# Nanobody design review: Protein VAC14 homolog

Target, Protein VAC14 homolog: MQIKHVIQTLSQEFALSQHPHSRKGGLIGLAACSIALGKDSGLYLKELIEPVLTCFNDADSRLRYYACEALYNIVKVARGAVLPHFNVLFDGLSKLAADPDPNVKSGSELLDRLLKVFVLGLRLYF

Starting nanobody, numbered sequentially along the chain: QVQLAESGGGLVQPGGSLRLSCSASGGFFSIYDMGWYRQAPGKQRELVASISAGSGRDTNYADSVKGRFTISRDNVEKRVYLEMNNLKPEDTAVYYCNAKYGSSEYWGQGTQVTVSS

Computed backbone of the complex, before any changes:
Amino acid sequence: MQIKHVIQTLSQEFALSQHPHSRKGGLIGLAACSIALGKDSGLYLKELIEPVLTCFNDADSRLRYYACEALYNIVKVARGAVLPHFNVLFDGLSKLAADPDPNVKSGSELLDRLLKVFVLGLRLYF
Amino acid sequence: QVQLAESGGGLVQPGGSLRLSCSASGGFFSIYDMGWYRQAPGKQRELVASISAGSGRDTNYADSVKGRFTISRDNVEKRVYLEMNNLKPEDTAVYYCNAKYGSSEYWGQGTQVTVSS
């Protein structure tokens, strides 16, 4: 019933699980939840991005890539609503930009360009 | 910005046990690699134990505490613990909780542990 409870379950029992398949499912589920919420995703943004940012620390490069992909989708849906979290998002992006895995690095470049669109958009209005 | 608060320190006899707790507030929690550091008078702050972000799959311990101390985390309660067993006078120090993500690093105020007869 409560959207926050669904997100917390996807986070705690899936994205933050000790099992890699559960972590992948949680990341996919969080992105899907964000897409389904649409413009309302901004109301739950902290809960949506925290488990994804946690997976940027994953030892498995495939899970780091899935986390980057999930964050891309969440940011794309939430747009400017991500800006209050910019510092932690930039910290996470910086981790992935220095990642030894080239696919993770490439994913981080796409995420970087997306975030800059929203930052540049703010500059153009002010 | 996360705020960290340690508790559970105190005076204990050699061979005794203590459990330190670190609570986090005001920010994210699961994203952080967490650690316990200690600093005895006149010495440099040293890593005691660390636990990786998320489920805490990776732990690391200083050689001097290996087998006696156990670090753990609870992402629901937003706490990190240090179980300290078979305490020795050499473990006497102020113990600090630490959180790291990317270039960001946060410290608690510390809790005193004194091991003495």

All structures and binding effects described here were predicted, not measured.

## 1. G54F

The G54F variant looked, in the model, like a far worse binder than the parent (the best design so far, here the starting one). Binder Gly54, in CDR2, had only grazed target Leu16 and Thr54, and with phenylalanine there no reliable complex emerged. The ring may not have fitted, or the loop may have needed glycine's flexibility.

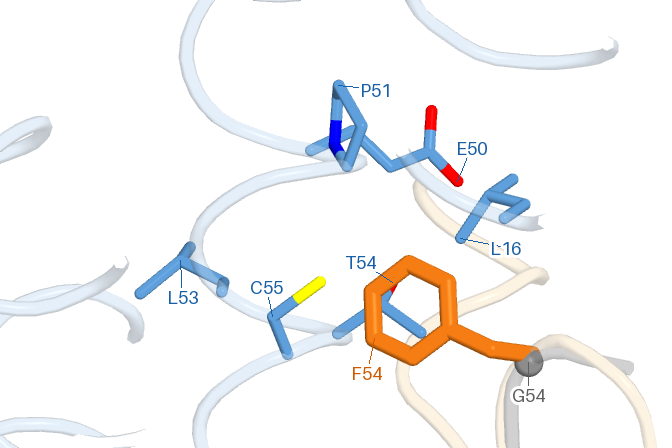
G54F overlaid on the parent's pose near target Leu16, Glu50 and Thr54, with the old side chain gray, the new one orange and target residues blue. In every panel, a dashed line is a polar contact in that particular model; only those that persist from model to model count as bonds in the text.

## 2. F28Q

Our calculations indicated that F28Q strongly disfavored complex formation. The CDR1 ring of Phe28 had rested against target Ile49, Leu53, Val88, Lys46 and Glu50, all on helices. The glutamine variant could not be placed with confidence, probably because a polar amide covered this partly hydrophobic patch poorly.

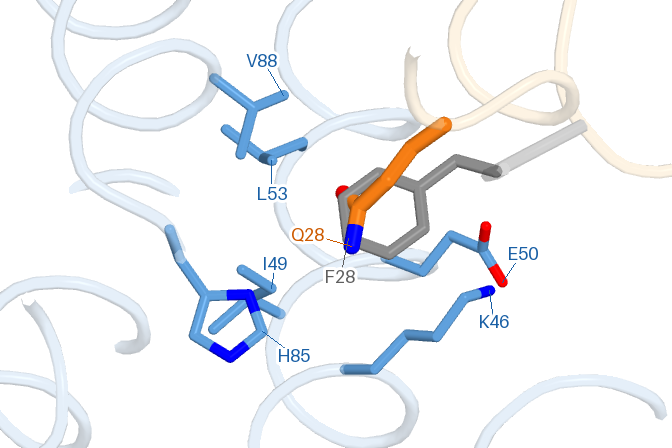
F28Q beside target Lys46, Ile49, Leu53 and Val88.

## 3. S104R

Following S104R, predicted affinity decreased relative to the parent. Ser104, in CDR3, had hydrogen-bonded to target Asp91. Arginine formed a salt bridge with that aspartate and lay against it and target Asn87. These favorable-looking contacts did not explain the decline, though immobilizing a long, well-solvated side chain can cost more than a salt bridge returns.

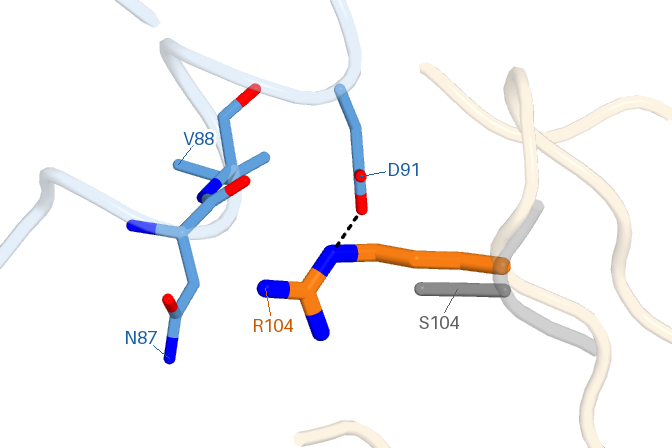
S104R with target Asn87, Val88 and Asp91.

## 4. F28D

In terms of binding, F28D was expected to make the nanobody far inferior to the parent. The aromatic contacts with target Ile49, Leu53 and Val88 gave way to an uncertain binding mode. As with glutamine, lost hydrophobic cover was the likely cause, perhaps compounded by a negative charge near target Glu50.

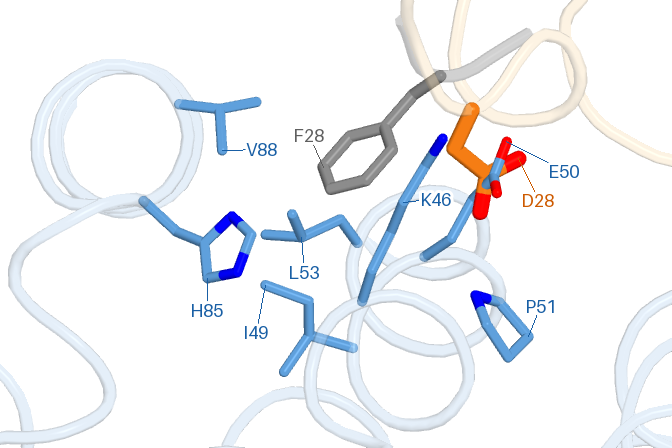
F28D overlaid on the parent's pose near target Ile49, Glu50, Leu53 and Val88.

## 5. F29L

The binder bearing F29L was predicted to hold the target less well than the parent. Phe29, in CDR1, had made a backbone hydrogen bond to target Glu50, whereas leucine kept no lasting contact. Binder Ser30 also lost its backbone bonds to target Glu50 and Thr54, and binder Ile31 came away from Glu50.

New contacts elsewhere (binder Arg57, Tyr101 and Tyr106 with target Gln18, Phe56 and Asp91, respectively) did not compensate. The Phe29 ring may have held CDR1 in shape.

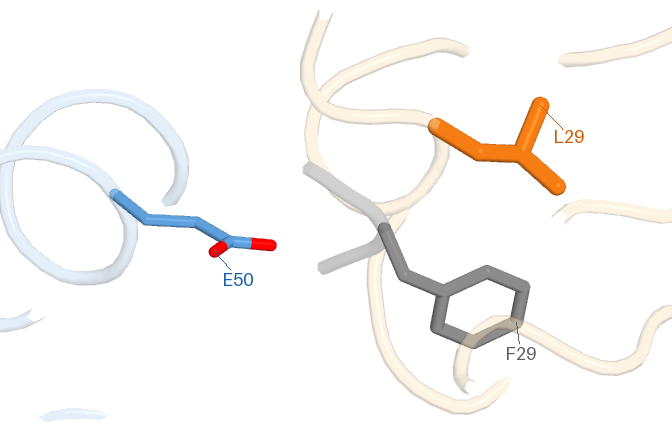
F29L next to target Glu50.

## 6. F28N

The F28N variant looked like a much poorer binder than the parent in the calculations. With asparagine replacing the ring that had covered target Ile49, Leu53 and Val88, no dependable pose was found. Neutral and charged polar replacements had fared alike, suggesting a need for nonpolar bulk.

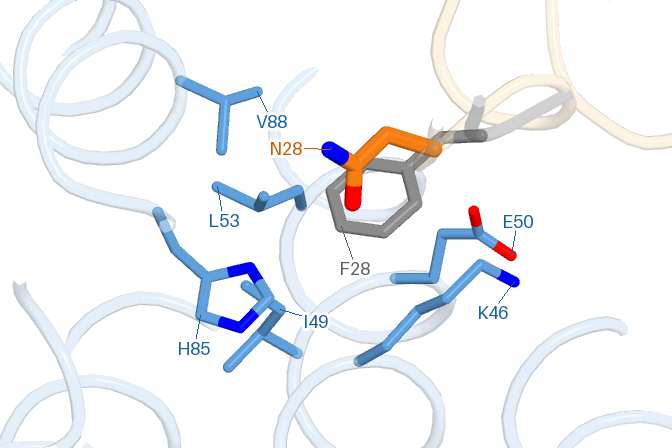
F28N among target Lys46, Ile49, Leu53 and Val88.

## 7. G102H

Our calculations indicated that G102H weighed heavily against complex formation. Gly102, in CDR3, had made only glancing contact with target Asp91 and Lys95, and histidine left the binder's placement unresolved. The loop may have run too close to the target helix to admit a ring.

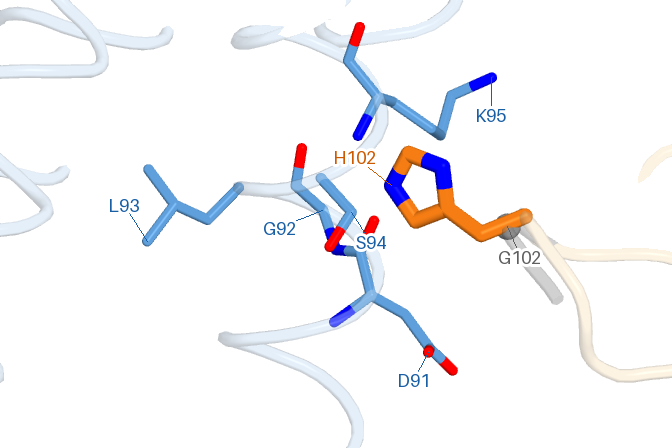
G102H overlaid on the parent's pose along target Asp91, Gly92, Ser94 and Lys95.

## 8. G27Y/S30Y

With G27Y/S30Y, computed affinity fell far below the parent's. In CDR1, Gly27 had brushed target Lys46, while Ser30 had touched target Leu16 and hydrogen-bonded to Glu50 and Thr54. No convincing complex remained. The tyrosines may have crowded this bonding network, but their effects could not be separated.

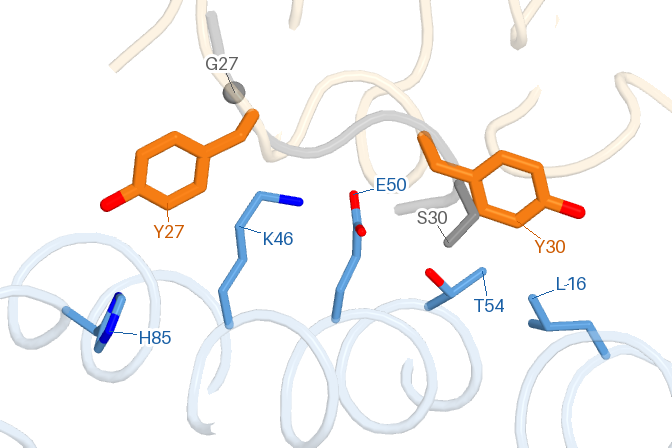
G27Y/S30Y with target Leu16, Lys46, Glu50 and Thr54.

## 9. I31L/R57Y

For binding, I31L/R57Y was predicted to leave the nanobody well behind the parent. Ile31, in CDR1, had nestled against target Glu50, Leu53 and Thr54, with backbone hydrogen bonds to Thr54 and Asn57. Arg57, in CDR2, had sat near the like-charged target Arg23. The variant had no trustworthy pose, and this comparison alone could not assign the loss to either mutation.

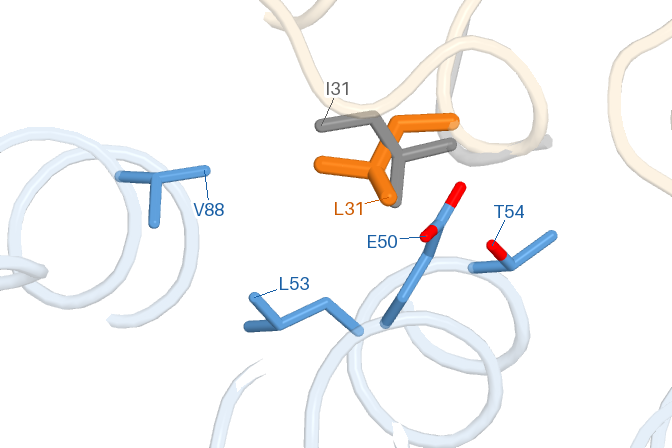
The I31L mutation of I31L/R57Y, with target Glu50, Leu53 and Thr54.

## 10. S103R

The binder bearing S103R was modelled as sticking to the target better than the parent. Ser103, in CDR3, had hydrogen-bonded to target Asp91, while arginine only skimmed Asp91 and Ser94. The contacts did not explain the gain, and a loose attraction to the aspartate was only a possibility. This variant became the parent.

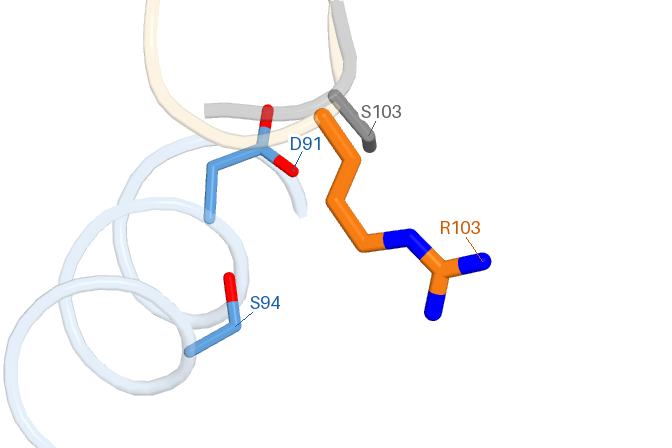
S103R near target Asp91 and Ser94.

## 11. Y101F

The Y101F variant looked like a better binder than the parent, according to the predictions. Tyr101, in CDR3, had lain against target Leu53, Val88, Asp91, Gly92 and Lys95 and hydrogen-bonded to the Leu53 backbone. Phenylalanine gave up that bond and the Lys95 contact but kept the rest. The ring apparently mattered most, and the hydroxyl may not have repaid the cost of shedding water. Y101F was carried forward alongside S103R.

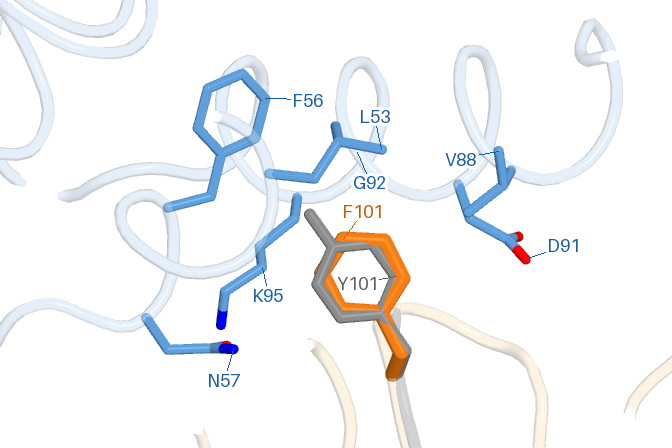
Y101F with target Leu53, Val88, Asp91, Gly92 and Lys95.

## 12. G102R

Our calculations indicated that G102R greatly disfavored the complex. Binder Gly102 had lightly touched target Asp91, but arginine yielded no settled pose, despite its complementary charge. Together with the histidine result, this suggested that the position needed glycine's small size or backbone freedom.

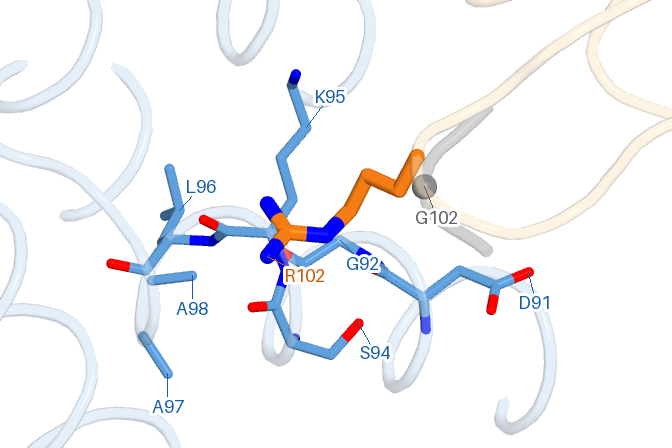
G102R overlaid on the parent's pose near target Asp91, Ser94 and Lys95.

## 13. I31V

After I31V, predicted affinity stayed about level with the parent's. Valine retained the contact with target Leu53 and the backbone bond to Asn57, but lost isoleucine's contacts with Glu50 and Thr54. Meanwhile, binder Arg103 and Ser104 gained backbone hydrogen bonds to target Asp91, and binder framework Lys78 no longer sat close to the like-charged target Lys46. These shifts may have offset one another. The parent was kept.

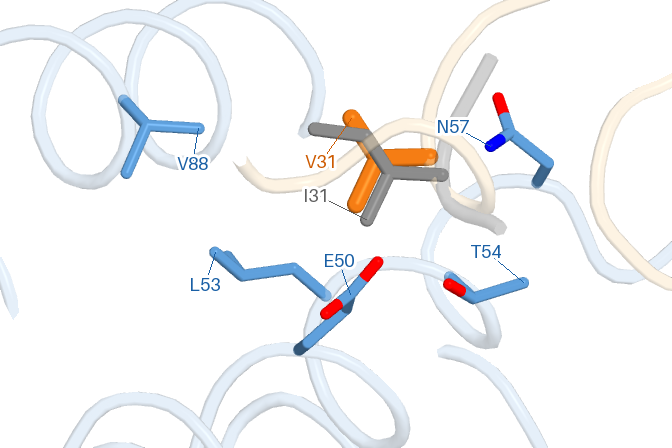
I31V with target Glu50, Leu53, Thr54 and Asn57.

## 14. S30H/F101H

In binding terms, S30H/F101H was computed to be markedly inferior to the parent. Binder Ser30 had hydrogen-bonded to target Glu50 and Thr54, and binder Phe101 had covered target Leu53, Val88, Asp91 and Gly92. The variant could not be positioned reliably. Added bulk at position 30, added polarity at 101, or both could have been responsible.

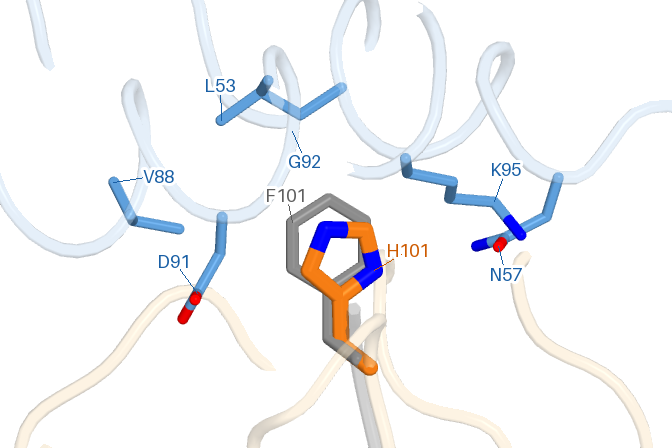
The F101H mutation of S30H/F101H, overlaid on the parent's pose near target Leu53, Val88 and Gly92.

## 15. S30T/D33T

The binder bearing S30T/D33T was predicted to grip the target better than the parent. Thr30 preserved serine's hydrogen bonds to target Glu50 and Thr54 and added a backbone bond to Thr54. Position 33, also in CDR1, made no persistent target contact before or after. Threonine's branching may have steadied the loop, or removing the aspartate may have helped indirectly, but neither mutation was tested alone. Both were carried forward.

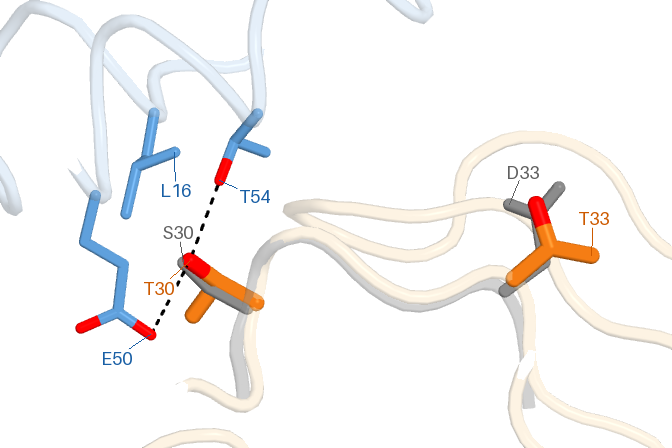
S30T/D33T with target Leu16, Glu50 and Thr54.

## 16. R57Y

In the model, the R57Y variant looked like neither a better nor a worse binder than the parent. Tyrosine rested on Gln18, in a target loop, as arginine had, and removed the like-charge pairing with target Arg23. Binder Phe28 also gained contact with target Leu53, yet the parent stood.

This tolerance pointed to I31L as the likelier problem in I31L/R57Y, although the parents differed. Position 31 may have needed the β-branching that isoleucine and valine share.

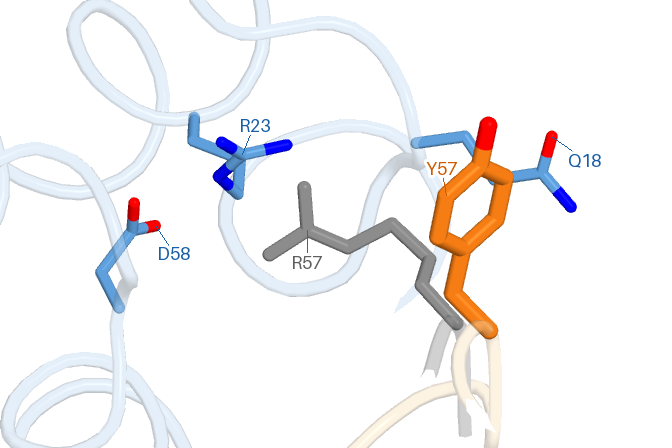
R57Y near target Gln18, Arg23 and Asp58.

## 17. S55L/R103I

Our calculations indicated that S55L/R103I was roughly neutral toward complex formation. In CDR2, Leu55 settled against target Gln18, which serine had only brushed. Binder Ile103 grazed target Phe90 and Asp91, whereas arginine had by then rested on target Ser94. Binder Thr30 lost its backbone bond to target Thr54, and binder Arg57 left target Gln18. Gains and losses may have cancelled, and neither mutation was retained.

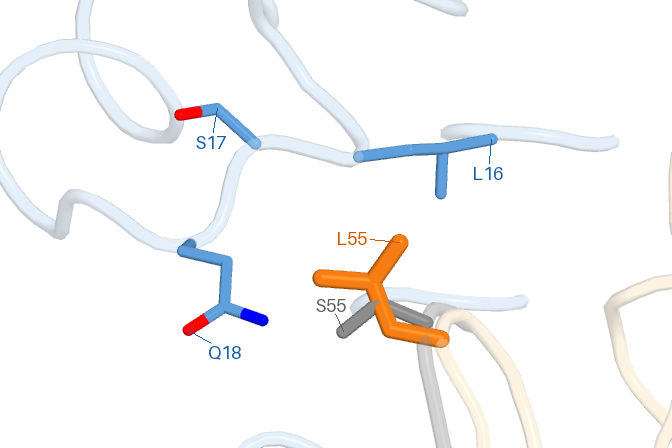
The S55L mutation of S55L/R103I, with target Leu16, Ser17 and Gln18.

## The best design

The best design combined S30T/D33T/Y101F/S103R. It was predicted to bind far better than the starting nanobody, with a confidently modelled interface.

Final sequence: QVQLAESGGGLVQPGGSLRLSCSASGGFFTIYTMGWYRQAPGKQRELVASISAGSGRDTNYADSVKGRFTISRDNVEKRVYLEMNNLKPEDTAVYYCNAKFGRSEYWGQGTQVTVSS

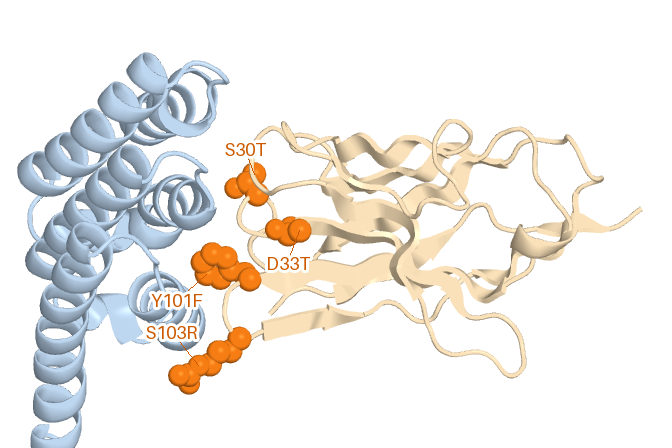
The final complex, with the target pale blue, the binder pale orange and side chains that differ from the start as orange spheres.

## What this target wants from a binder

The predictions favored hydrophobic rings on the target's helical face: binder Phe28 over target Ile49 and Val88, and binder Phe101 over target Leu53, Val88 and Gly92. They also favored a CDR1 that hydrogen-bonded to target Glu50, Thr54 and Asn57, with Phe29, a small hydroxyl side chain at 30 (threonine in the best design), and isoleucine or valine at 31. Near target Asp91, serine was preferred to arginine at binder position 104, while arginine beat serine at 103, without clear evidence that its charge was required. Binder position 57 accepted arginine or tyrosine.

The predictions argued against polar residues at binder position 28, leucine at 29, and bulky replacements for binder Gly54 or Gly102. Large rings at 27 and 30, leucine at 31 and histidine at 101 were also suspect, although each was tried only alongside another mutation.